# Mutations in a minibinder designed against Mediator subunit 31

The starting design is an 88-residue minibinder with three helices. Its target is Mediator of RNA polymerase II transcription subunit 31, from the fungal group Leotiomyceta.

Target sequence: MTTTTTPTRFELELEFVSMLASPTYLSYLASTKILQQPQFVAYLDYLQYWTRPPYVQYLVYPVATLHVLELLQREDFRKDILNPQVVSKLAEELLEGSKRRS

Starting design: SLSEEKKEKVKEIEKKIKEELGKLFLEFMNAKEKKEKEEKYKKYKKKKEEIVEEVKEVLGEEDKEEIEKLKILIKMASLKALFLQPSQ

All structures and effects described here are computational predictions that have not been checked by experiment.

The binder's third helix lies along the target's helices, with binder I72, L73, K75, M76, L79, L82 and F83 facing a largely hydrophobic surface that includes target L12, F16, M19, Y25, Y28, I34, F40 and Y43. From the first two helices, binder F25 meets target L12, while binder F28, E38 and Y41 reach the target's N-terminal loop. Binder L82 and Q85 form backbone hydrogen bonds with target R9. Each design adds mutations to the best design so far and is compared with it.

## Y41I and F83L

Two aromatic binder residues become aliphatic: Y41, in helix 2, which rests against target T5, T6 and P7, and F83, in helix 3, which meets target I34, Q39, F40 and Y43. Predicted affinity decreases sharply, and the pair is dropped. The binder can no longer be placed reliably on the target. Losing broad ring surfaces may be responsible, but the two effects cannot be separated.

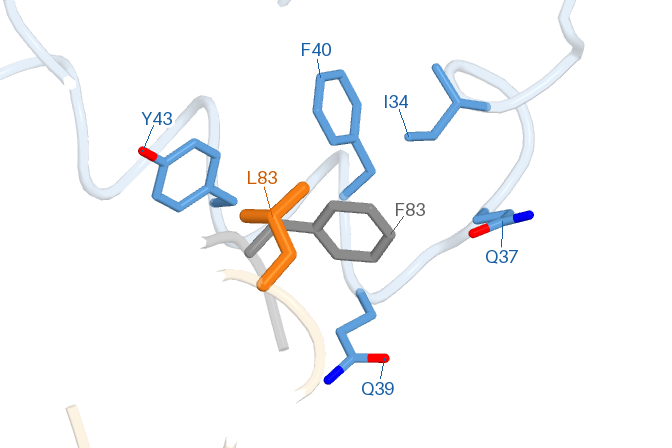
F83L beside target I34, Q39, F40 and Y43, with the old side chain in gray, the new one in orange and target residues in blue. Each close-up shows one of several predicted models, with close polar atoms joined by dashes; some don't hold up in repeat predictions, and the text doesn't count them.

## L82G

Binder L82, late in helix 3, touches target L12 and makes a backbone hydrogen bond with target R9. Glycine here is predicted to be very harmful and is not kept. No dependable binding geometry emerges. Glycine removes the hydrophobic side chain and favors helices poorly, so both the contact and the local backbone probably suffer.

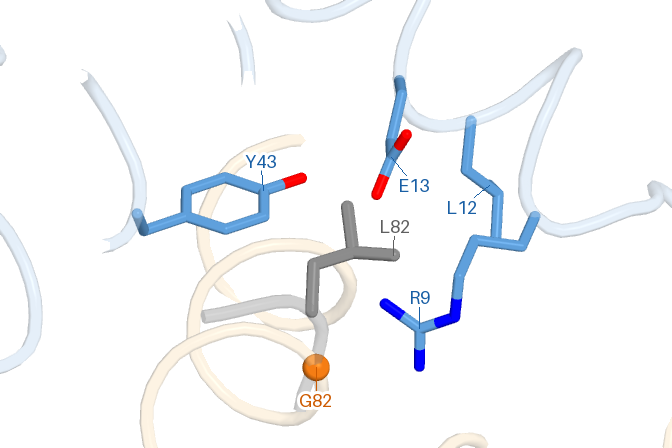
L82G with target R9, L12, E13 and Y43.

## F25R and L79I

Binder F25, in helix 1, contacts target L12, and binder L79, in helix 3, lies against target F16, I34 and F40. With both mutated, predicted affinity decreases, so the starting design stays. The complex is too uncertain to assign contacts. A charged arginine seems a poor partner for a leucine, although the isoleucine could also contribute.

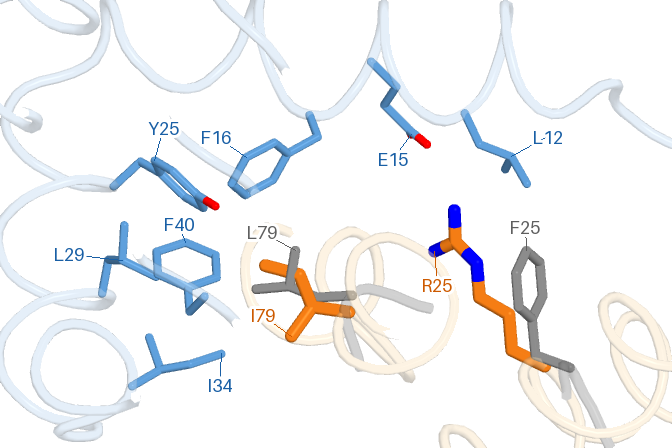
L79I and F25R near target L12, F16, I34 and F40.

## L79F

An aromatic ring replaces binder L79, the neighbor of target F16, I34 and F40. The mutation is predicted to be harmless but brings no gain, and leucine stays. F79 keeps the contact with F16 and otherwise meets target E15 and M19. The larger side chain appears to trade one patch for another of similar value.

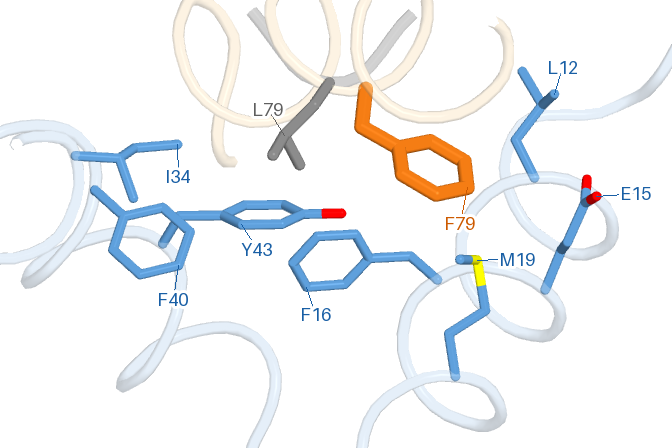
L79F among target E15, F16, M19, I34 and F40.

## E38D

Binder E38, in helix 2, touches target T6, and aspartate shortens it while keeping its charge. Predicted affinity is essentially unchanged, and the mutation is not adopted. D38 only grazes T6, which suggests that the original contact contributes little.

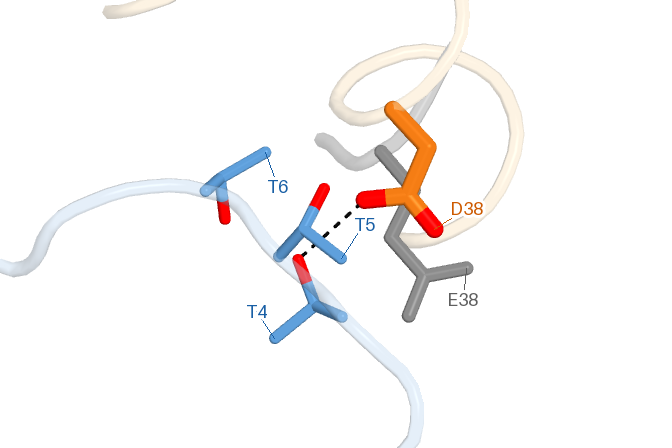
E38D next to target T4, T5 and T6.

## L82E

This design puts a negative charge in place of binder L82, which adjoins target L12 and shares a backbone hydrogen bond with target R9. A large decrease in predicted affinity rules it out. The binder's placement becomes unreliable. Although glutamate could in principle pair with R9, this result and L82G together suggest that the site needs a hydrophobic side chain.

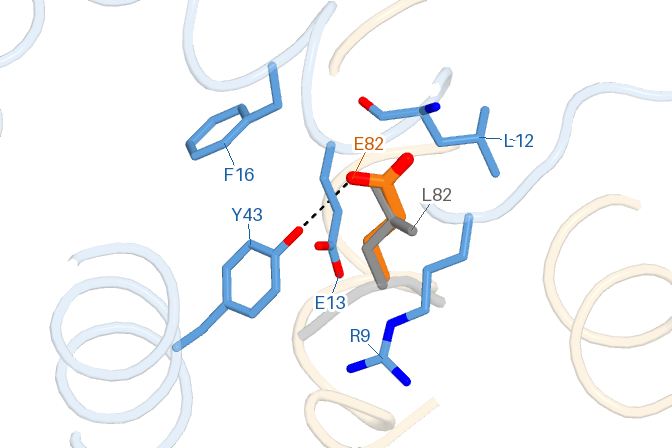
L82E with target R9, L12, F16 and Y43.

## M76I and Q85S

Binder M76, in helix 3, contacts target Y28, while binder Q85, in the loop after that helix, makes a backbone hydrogen bond with target R9. The pair is predicted to be helpful and gives a new best design so far. I76 reaches target Y25 and T32 as well as Y28, S85 preserves the hydrogen bond, and binder K69 now leans on Y28. A branched side chain may fit better among the tyrosines, but neither mutation is tested alone.

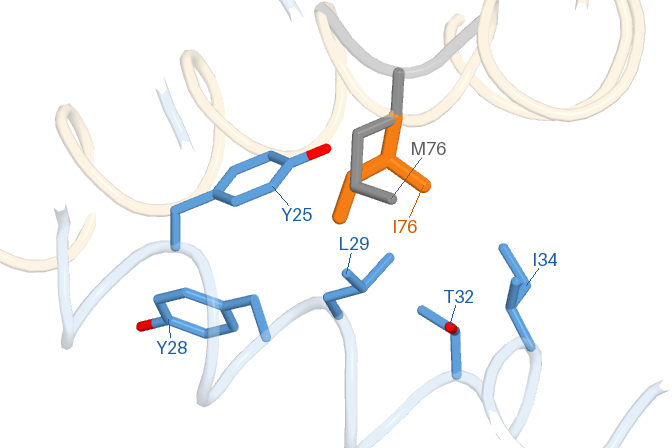
M76I facing target Y25, Y28, L29 and T32.

## Y41W and L82A

Binder Y41, now against target T6 and P7, is enlarged. Binder L82, which meets target L12 and Y43 and keeps its backbone bond with R9, is trimmed. Predicted affinity decreases steeply, and both mutations are discarded. The model yields no trustworthy arrangement of the chains. Loss of the leucine would fit the earlier results at position 82, leaving the effect of tryptophan unknown.

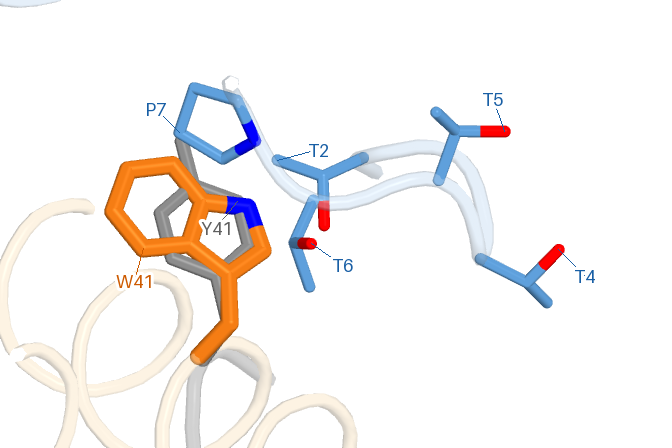
Y41W alongside target T4, T5, T6 and P7.

## L79V

In the best design so far, binder L79 touches target F16 and F40. Shortening it to valine increases predicted affinity, and the mutation is carried forward. V79 contacts target F16 and L29, binder I76 exchanges target T32 for L29, and binder L82 gains target F16. A salt bridge between binder K75 and target E15 is lost. Since phenylalanine was tolerated, space is not simply lacking; the smaller residue may instead let its neighbors settle more closely against the hydrophobic surface.

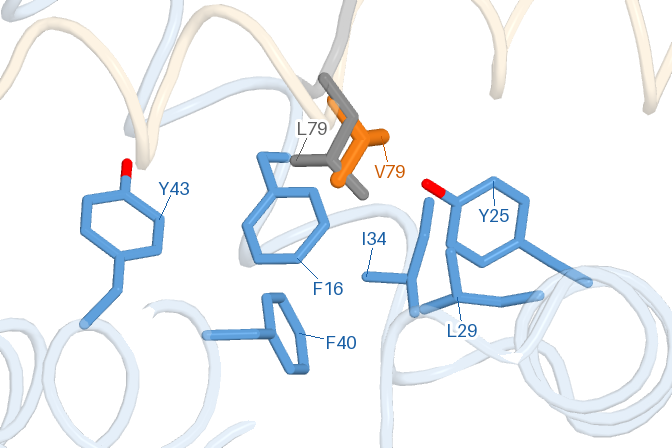
L79V among target F16, L29, I34 and F40.

## K69L and P86S

Binder K69, in helix 3, lies against target Y28, and binder P86, in the C-terminal loop, only brushes target R9. Together the mutations are predicted to be very harmful, and neither is retained. L69 still meets Y28, S86 lightly touches target R9 and Y43, and binder S85 exchanges its backbone bond with R9 for a different hydrogen bond to that residue. Removing proline may loosen the loop, but either mutation could account for the loss.

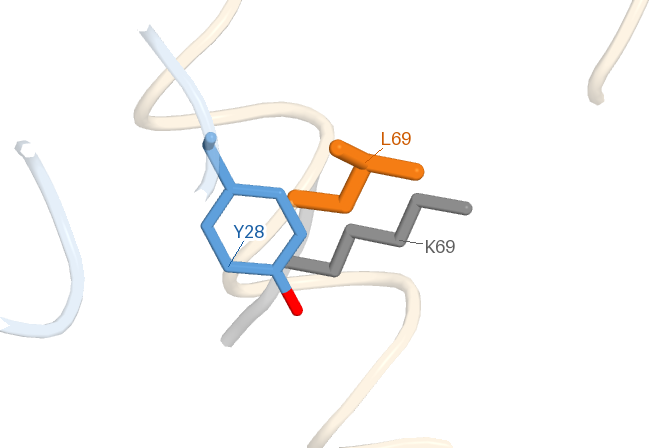
K69L beside target Y28.

## K75R

Binder K75, in helix 3, rests against target M19, and arginine keeps its positive charge. The mutation is predicted to be neutral, so lysine remains. R75 holds the M19 contact and adds a salt bridge with target E15. The attraction may be offset by the cost of shedding water and ordering a flexible side chain.

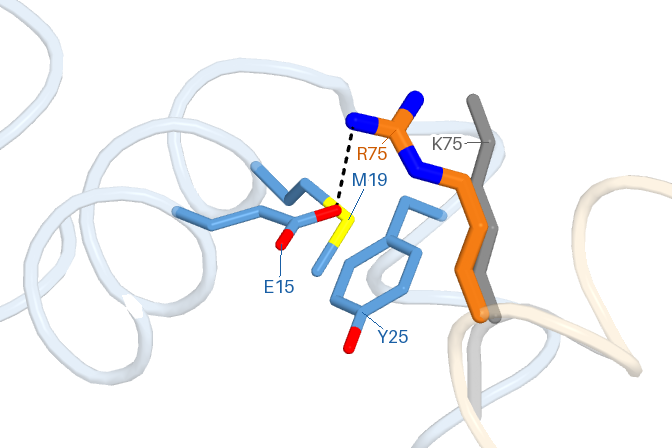
K75R with target E15, M19 and Y25.

## M29L

Binder M29 extends from helix 1 to target L12. Leucine, though similarly hydrophobic, causes a large decrease in predicted affinity and is set aside. It scarcely reaches L12, and binder L82 loses target F16 while gaining side-chain contact with target R9. Methionine's longer, unbranched chain probably fills this site in a way that leucine cannot.

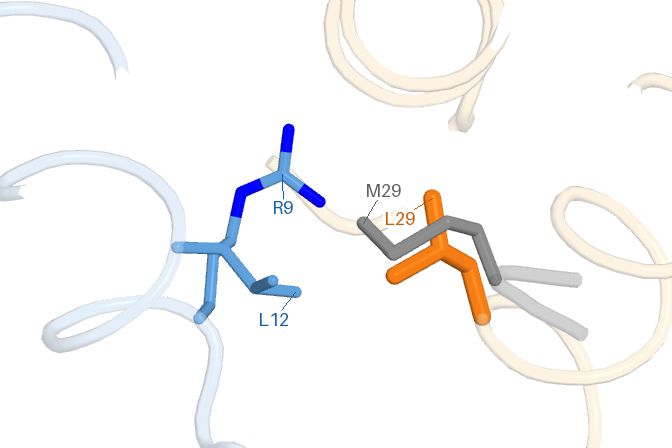
M29L near target R9 and L12.

## E38D and L82I

Binder E38 touches target T6, and binder L82 now contacts target L12, F16 and Y43 alongside its backbone bond with R9. Predicted affinity decreases markedly with the two mutations, which are not kept. D38 forms a hydrogen bond with T6, and binder I76 regains target T32, but I82 loses both F16 and the R9 bond. Because E38D alone was neutral in the starting design, L82I is the likelier cause, suggesting that leucine's shape matters as well as its hydrophobicity.

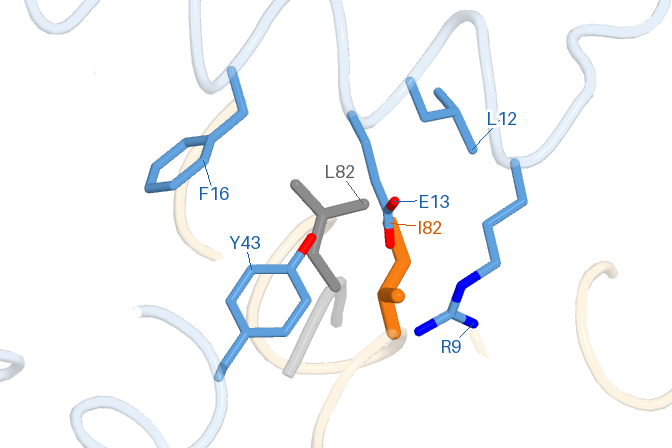
L82I with target R9, L12, F16 and Y43.

## S78R

Binder S78, in helix 3, has no persistent contact with the target. Arginine here is predicted to be helpful, and this becomes the best design so far. R78 forms a salt bridge with target E15, plausibly adding an interaction at a previously unused position. The same pairing from position 75 brought no gain, so the placement of the charge seems to matter.

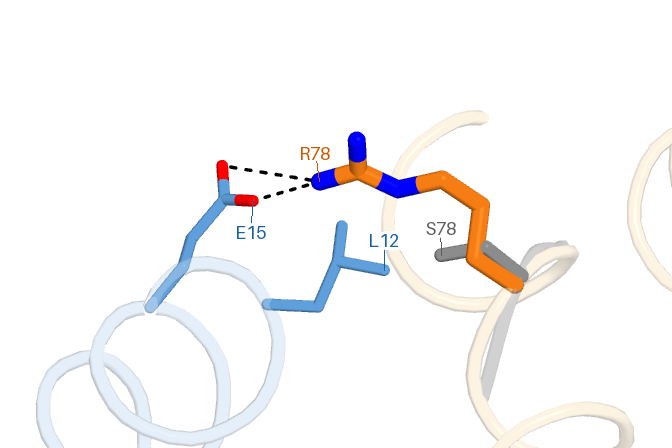
S78R near target L12 and E15.

## M29L and S85R

This design mutates binder M29, which touches target L12, and binder S85, which has a backbone hydrogen bond with target R9. Predicted affinity decreases greatly, and the pair is dropped. R85 keeps the bond, but the new leucine again hardly meets L12. Binder L82 loses target F16 and Y43 while gaining side-chain contact with R9, and binder V79 loses target I34. The pattern resembles M29L alone, so no separate penalty can be assigned to S85R.

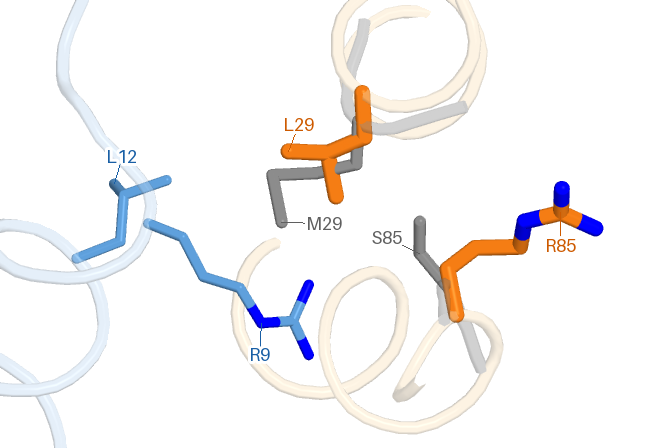
M29L and S85R with target R9 and L12.

## F28W

Binder F28, in helix 1, sits against target T6 and P7. The larger tryptophan is predicted to be very harmful, and phenylalanine stays. W28 retains both contacts and reaches target L12, but binder M29 loses L12 and binder L82 loses target F16. The bigger ring apparently displaces more valuable contacts than the one it adds.

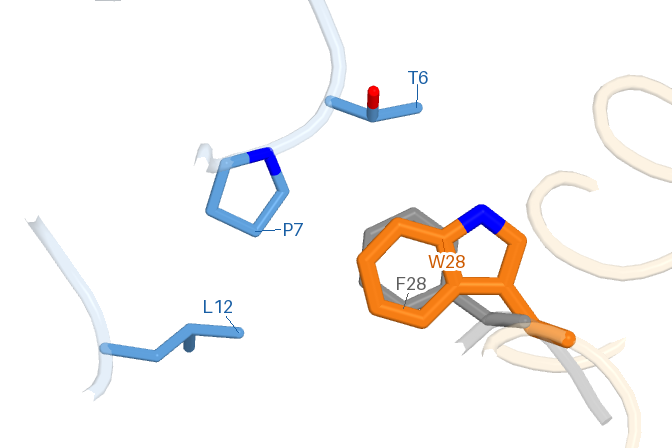
F28W beside target T6, P7 and L12.

## K69L

Binder K69, which lies against target Y28, is now mutated on its own. Predicted affinity decreases, and lysine is retained. L69 still touches Y28, binder K75 gains target M19, and binder V79 loses target I34. These shifts do not clearly explain the result, although lysine's charge may suit the tyrosine ring. The earlier pairing with P86S was predicted to cost more, but it was made before S78R.

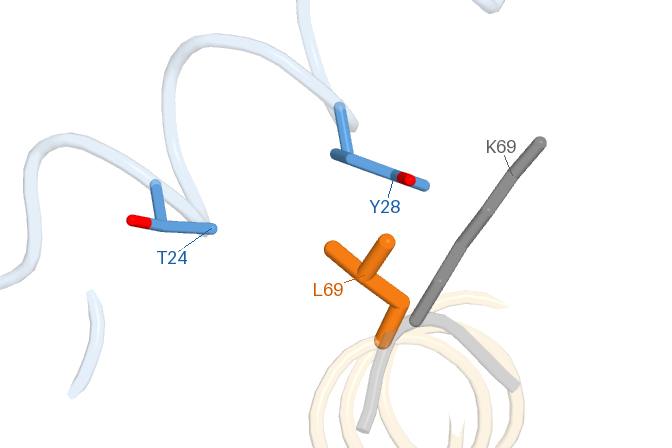
K69L with target T24 and Y28.

## The final design

The best design overall carries M76I, S78R, L79V and Q85S. Its predicted affinity is much higher than that of the starting design, and its interface is modelled with confidence.

Final design: SLSEEKKEKVKEIEKKIKEELGKLFLEFMNAKEKKEKEEKYKKYKKKKEEIVEEVKEVLGEEDKEEIEKLKILIKIARVKALFLSPSQ

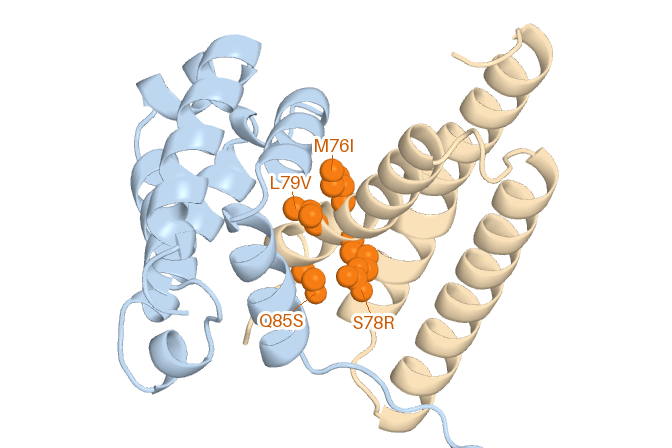
The final complex, with the target in pale blue, the binder in pale orange and side chains that differ from the start as orange spheres.

## What the predictions favor

The predictions favor a hydrophobic face on binder helix 3, with I72 and I76 against target Y25 and Y28, a compact V79 against target F16 and I34, and F83 among target I34, Q39, F40 and Y43. Binder L82 appears especially demanding: it contacts target L12, F16 and Y43, makes a backbone bond with R9, and every design replacing it has much lower predicted affinity.

Target L12 is also covered by binder F25 and the long, flexible M29, while binder F28 and Y41 present rings to the target's N-terminal loop. The evidence for F25, Y41, I76, F83 and S85 comes only from paired mutations, so their individual requirements are less certain.

Among polar residues, the predictions favor binder R78 opposite target E15, K69 beside target Y28, and a preserved backbone bond between binder position 85 and target R9. They argue against shrinking, charging or reshaping binder L82, enlarging F28, and putting leucine at binder position 29 or 69. An added contact is not enough by itself, and it can accompany a predicted loss when the fit around target L12 and F16 is disturbed.